Student: The binder covers a mostly helical surface of a DUF732 domain-containing protein from Mycobacteriaceae, with both hydrophobic and acidic patches.

The target is: MHIRRGIAAVAAVCGSVLMAGTANADQYDFISDLDNSGVYYGSIVDMIDIGKELCHELRHGVSPSLVLGKLANTGFAPAEAAIVLMSAVNNMCLDVKPDVVAWARAQGYTGPV

The starting minibinder is: MTRDEILWVARILAAHAAVTGSKEFRETAELLEENADDPEAVREIDRAQHLKSGPKTLESFRRADGAVQ

A model of the two together, with the target as the first chain:
């Protein structure tokens, strides 16, 4: 294999050095999704904590509708609340996505997710 | 955002509106569905709706009552 022309050892070095940062990648992927979607939040720390808390609630059987209502009553506009829910589930608690999909389908949604 | 992502956001909003009766969530869902081919639709609609007043902190989220009575 002539993959070594690009000094594959260099790529291995980069991988080793950056591994410590990956412990937080899911929560910063969540923030990145919010930034790309235009969601307004005041503090990255507070927003990550909200994402972790809503994931905790969903894992314990709290309805996505209740989570959305809580987000709205925290200060998020409707579109923001939905994006916060979607982004936290996709990045930080993908295990609850089937429950969120089932909830949406129970309300008559049949399209792609 | 892709069209499929925008439509999924719209469906989350519509599902919430079906449970709660919220006009605001239903109207937002309809606007997003109408504009699903615009990658900036969420930003534009969010900006037009104004941010709600609130601290957007963990404590405020934990204390919030999410039920629409």
């Amino acid at each position: 294999m002539h993959i070594r022309r690009g000094i594959a050892a260099v790529a291995a070095v980069c991988g080793s050095v950056l591994m410590a940062g990956t412990a937080n990648a899911d929560q910063y992927d969540f923030i990145s999704d919010l930034d790309n979607s235009g969601v307004y939040y005041g503090s990255i720390v507070d927003m990550i904590d909200i994402g972790k808390e809503l994931c905790h609630e969903l894992r314990h059987g709290v309805s996505p509708s209740l989570v959305l209502g809580k987000l709205a009553n925290t200060g998020f506009a409707p579109a923001e609340a939905a994006i916060v829910l979607m982004s936290a589930v996709n990045n930080m608690c993908l295990d609850v996505k089937p429950d969120v999909v089932a909830w949406a389908r129970a309300q008559g949604y049949t399209g792609p997710v | 955002m892709t069209r499929d992502e925008i439509l999924w956001v719209a469906r989350i909003l519509a599902a919430h509106a079906a449970v709660t009766g919220s006009k605001e969530f239903r109207e937002t869902a309809e606007l997003l569905e109408e504009n699903a081919d615009d990658p900036e639709a969420v930003r534009e609609i969010d900006r037009a709706q104004h941010l709600k007043s609130g601290p957007k902190t963990l404590e405020s989220f934990r204390r919030a009552d999410g039920a629409v009575q």

Tutor: All the structures and outcomes we discuss are computed, not measured. Mutations are always in the binder, and the residues they contact are the target's. Each variant is compared with the incumbent, the best design so far.

Student: Take M1R with L58K. M1 grazes S37 and M86, while L58, in helix 4, rests against D49 and E53.

Tutor: The pair is predicted to be damaging, so the start remains the incumbent. R1 hydrogen-bonds to S37, but K58 loses E53 and forms no salt bridge despite its acidic neighbours. Either mutation could be responsible.

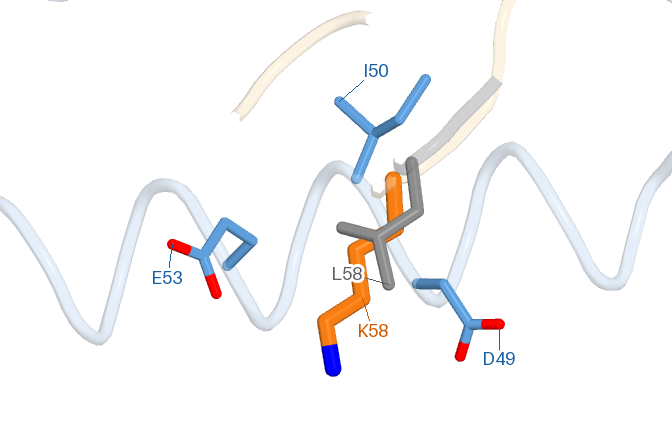
L58K is shown beside target D49, I50 and E53, with the old side chain gray, the new one orange and target residues blue. Only one of the repeated predictions is pictured each time, with dashes for its possible hydrogen bonds; the discussion ignores those that don't recur across predictions.

Student: What about L51W with K52N? These loop residues touch Y40 and G75, respectively.

Tutor: They are predicted to be tolerated, without gain. W51 only brushes G75 and A77, and N52 has no lasting contact, suggesting that the original contacts matter little.

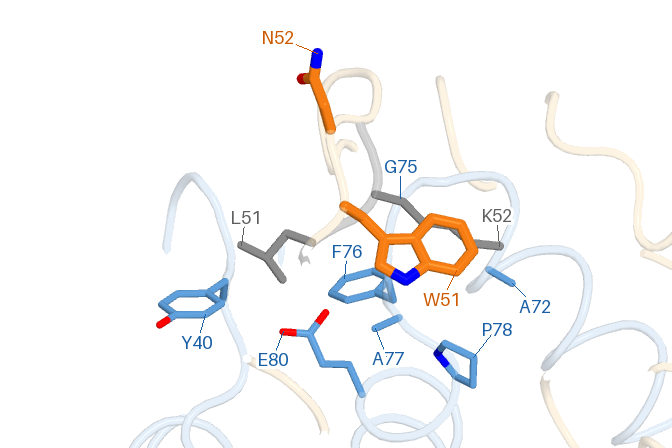
L51W and K52N appear near target Y40, G75 and A77.

Student: And Q49H with R62L? Q49, in helix 3, skims A77, P78 and A79; R62, in helix 4, forms a salt bridge with E53.

Tutor: The score is essentially unchanged. H49 settles against A77, and L62 still touches E53. The salt bridge seems dispensable, unless the other mutation compensates.

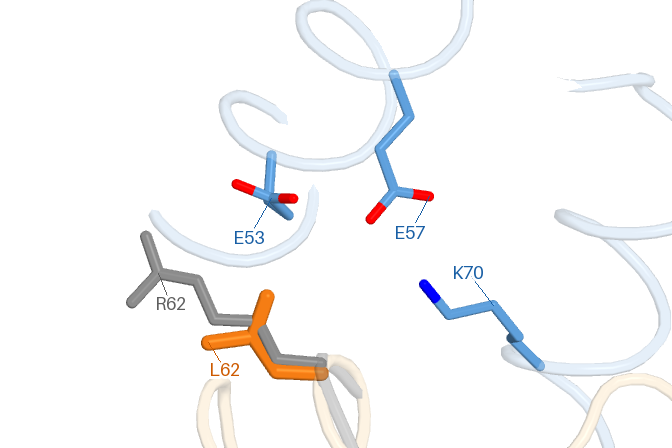
R62L is drawn with target E53, E57 and K70.

Student: Consider R11M with F61Y. R11, in helix 1, lies against Y109. F61, in helix 4, sits among I50, E53, L54, E57, K70 and L71.

Tutor: This variant is superior by the score and becomes the incumbent. M11 touches A104 as well as Y109. Y61 loses L54 but hydrogen-bonds to E57. Tyrosine plausibly suits a hydrophobic pocket with a charged rim, though neither mutation is tested alone.

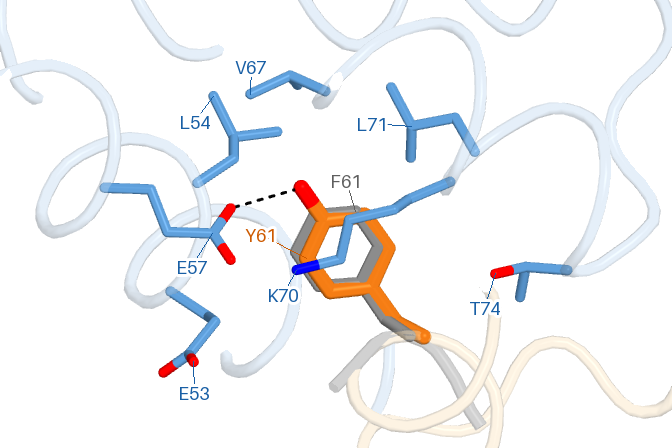
F61Y is shown among target E53, L54, E57, K70 and L71.

Student: How about A15Y with S60G? A15, in helix 1, nestles against W103, A104 and Q107; S60, in helix 4, hardly reaches T74.

Tutor: That combination is predicted to be severely damaging. Y15 hydrogen-bonds to W103 and Q107 but loses A104, and binder V19 leaves target S65. The ring may be too bulky there, and glycine may also destabilize helix 4.

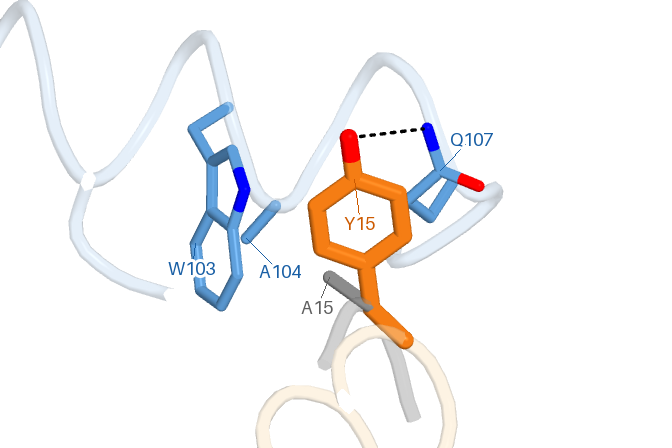
A15Y appears against target W103, A104 and Q107.

Student: What of E33I with L58A? E33, in helix 2, grazes Y109. L58 now touches D49, I50 and E53, and its backbone hydrogen-bonds to target D46.

Tutor: The variant is level with the incumbent by the score. I33 makes no steady contact, and A58 keeps only the backbone bond, so leucine's packing appears to add little.

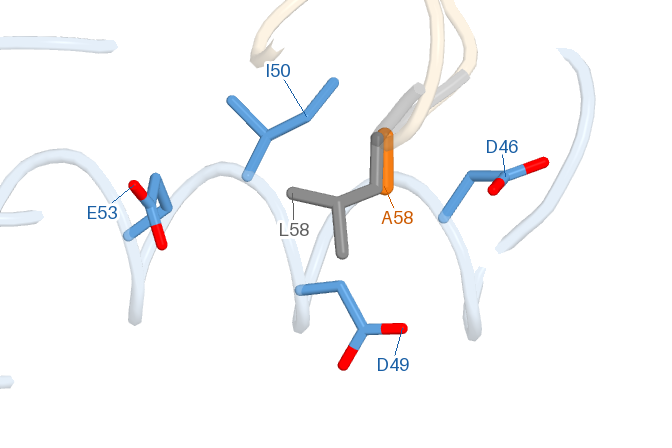
L58A is drawn beside target D46, D49, I50 and E53.

Student: Suppose L58A comes with R62M instead, replacing the arginine paired with target E53?

Tutor: Again the mutations are predicted to be tolerated. A58 keeps its backbone bond and leans on target D46, while M62 touches E53. A second uncharged replacement strengthens the inference that this salt bridge is optional.

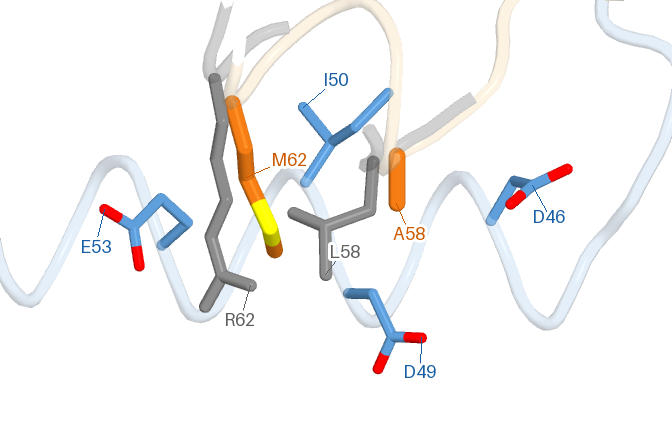
L58A and R62M are shown with target D46, D49, I50 and E53.

Student: And D65Q alone? D65, in the loop after helix 4, just brushes K70.

Tutor: It is neutral by the score. Q65 hydrogen-bonds to N73 through its backbone, which needs no particular side chain.

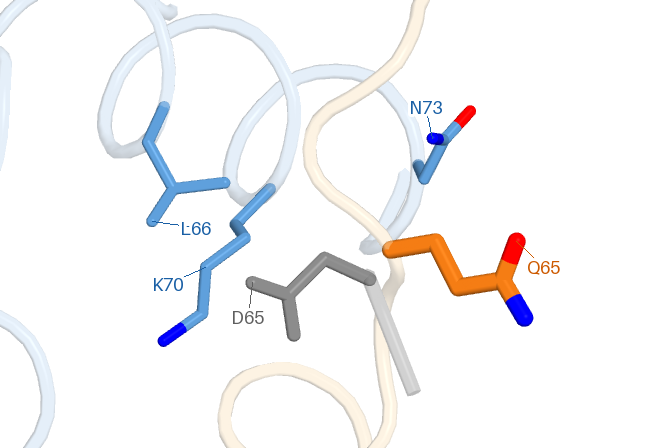
D65Q appears near target L66, K70 and N73.

Student: What happens with H50N and L51K? In this loop, H50 rests on Y40, and L51 now skims G75.

Tutor: The score hardly moves. N50 only grazes A77, and K51 finds no stable partner, so this stretch probably contributes little.

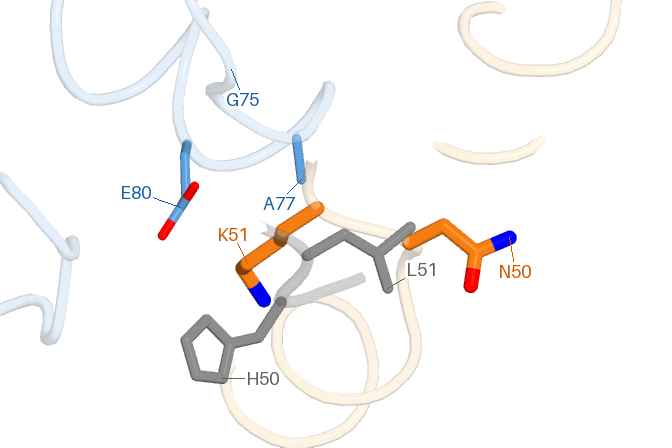
H50N and L51K are shown near target G75, A77 and E80, with the old binder laid onto the new pose.

Student: Now D46V, in helix 3. The binder's aspartate sits close to target E80, which is also negative.

Tutor: This mutation is predicted to be advantageous and is carried forward. V46 fits against G38, V39 and I83, and binder R47 gains contact with G38. The likely reason is twofold: valine removes charge repulsion and adds hydrophobic packing.

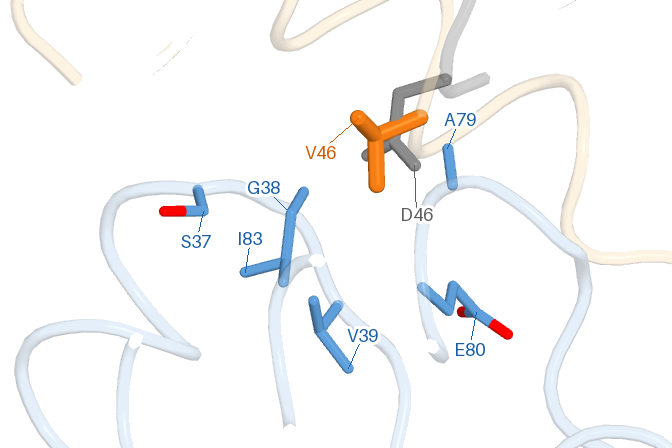
D46V is drawn with target G38, V39, E80 and I83.

Student: Then V46Y with T57R? V46 has those contacts, and loop residue T57 touches target D46.

Tutor: The pair is predicted to be tolerated, but valine stays. Y46 lies against A79 and I83, and R57 makes a backbone-to-backbone hydrogen bond with T74. Position 46 seems to accept uncharged side chains of quite different sizes.

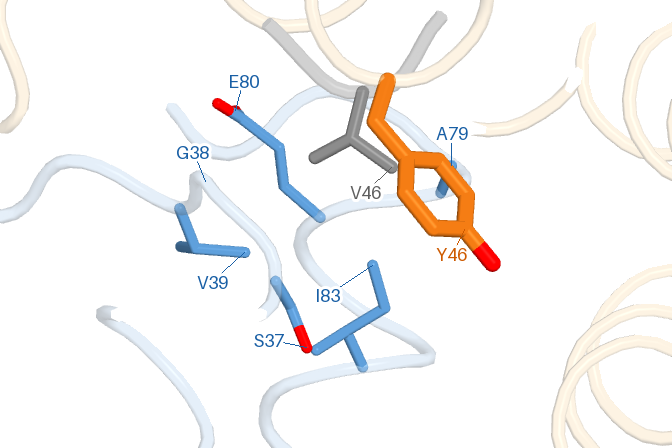
V46Y appears among target G38, V39, A79 and I83.

Student: Consider M11G with D65P. M11 contacts V101, A104, Y109 and V113, and the backbone of D65 now bonds to N73.

Tutor: Superior by the score, this becomes the incumbent. G11 scarcely reaches Y109, but binder D4 and L7 now meet P112, and L7's backbone bonds to Y109. P65 keeps the N73 bond and adds packing there. Removing a side chain may let the target's tail approach, while proline may stiffen the binder's loop; their effects cannot be separated.

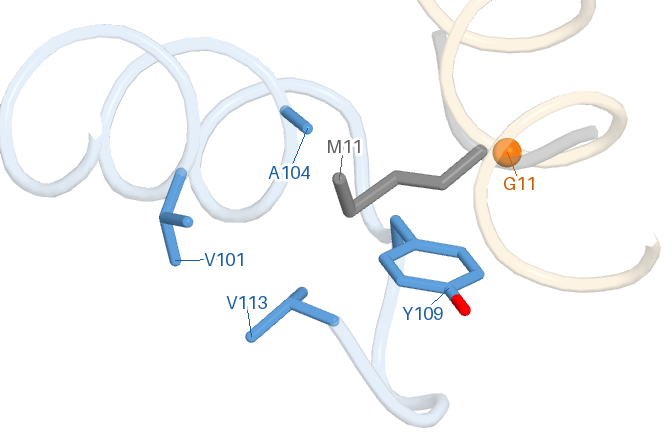
M11G is shown beside target V101, A104, Y109 and V113.

Student: What about D4S with K56R? D4, in helix 1, touches P112. Loop residue K56 contacts Y40, T74, G75 and F76, bonds to Y40's backbone and forms a salt bridge with E80.

Tutor: The score finds no real difference. S4 still touches P112. R56 preserves the Y40 bond and the salt bridge and adds a bond to G75's backbone, so either positive residue seems to serve.

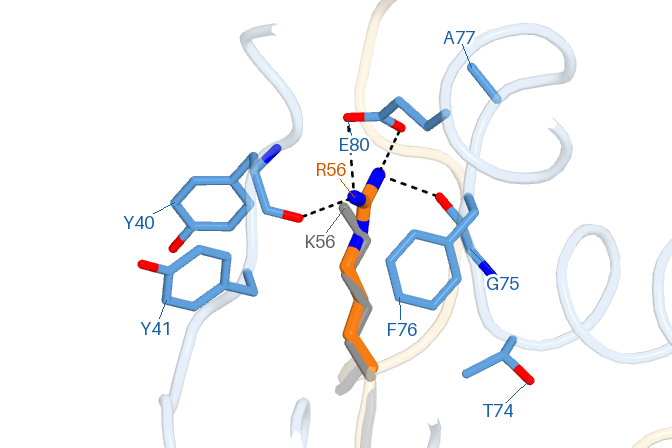
K56R is drawn with target Y40, G75, F76 and E80.

Student: And L7Y with W8M, in helix 1? L7 meets P112 and Y109, while W8 spans M86, V100, V101, A104, Y109 and V113.

Tutor: Together they are predicted to be tolerated. Y7 retains P112, and the backbone bond to Y109 passes to M8. Methionine loses V100 and A104 but apparently covers enough of this hydrophobic patch.

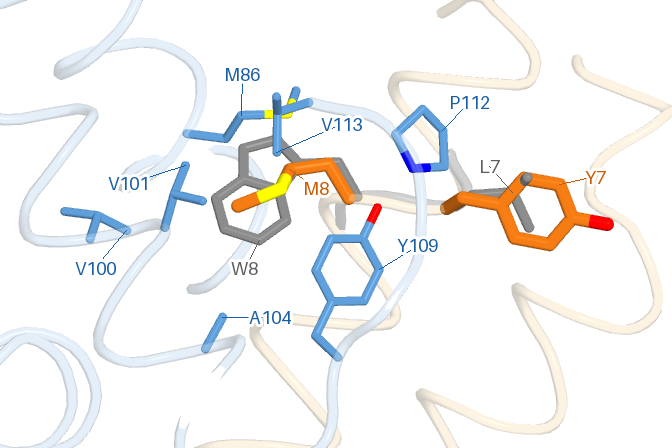
W8M and L7Y appear against target M86, V101, Y109, P112 and V113.

Student: How does P65S with Q69F fare? Both original loop residues hydrogen-bond to N73; P65 also lies against it, and Q69 against A72.

Tutor: It roughly ties with the incumbent by the score. Binder S65 keeps the backbone bond, while F69 has no persistent contact. Neither proline nor the terminal glutamine looks essential.

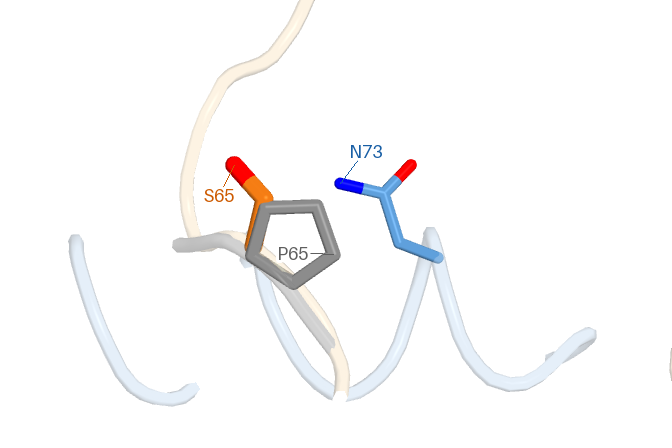
P65S is shown beside target N73.

Student: What of R47S? That arginine, in helix 3, rests on G38.

Tutor: It is predicted to be tolerated, with no advantage. S47 only just reaches G38, suggesting that the long side chain is unnecessary.

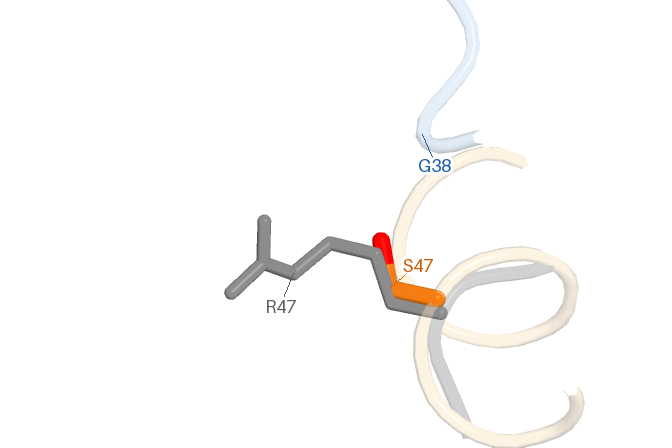
R47S is drawn next to target G38.

Student: Which design is best overall?

Tutor: The incumbent carrying R11G, D46V, F61Y and D65P, which is far superior to the start by the score and has a confidently predicted interface.

Its sequence is: MTRDEILWVAGILAAHAAVTGSKEFRETAELLEENADDPEAVREIVRAQHLKSGPKTLESYRRAPGAVQ

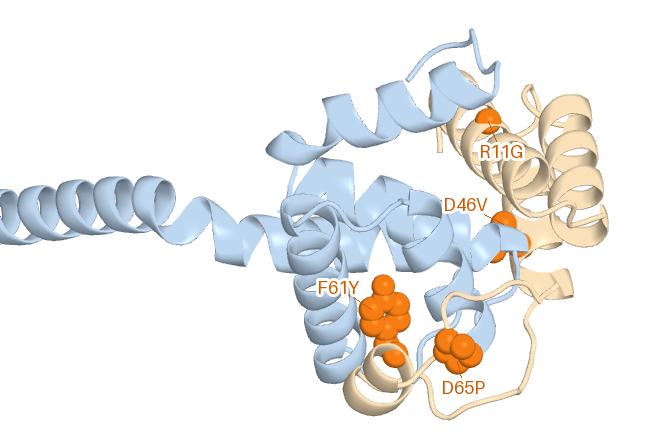
The whole final complex is shown with the target pale blue, the binder pale orange and the side chains that differ from the start as orange spheres.

Student: So what does this target want from a binder?

Tutor: The predictions favor a hydrophobic face on helix 1, where binder W8, V9, I12 and L13 cover the region around target A82, M86 and W103, though of these only position 8 is varied. Binder position 46 does best with an uncharged side chain that packs against I83. Lysine or arginine at 56 pairs with E80, and an aromatic ring at 61 fills the pocket by I50 and L71, with tyrosine also bonding to E57. That tyrosine, glycine at 11 and proline at 65 are each favored only as part of a pair.

The predictions argue against a negative charge beside target E80. They also disfavor a bulky residue at 15 combined with glycine at 60, and arginine at 1 combined with lysine at 58, even though both variants gain hydrogen bonds.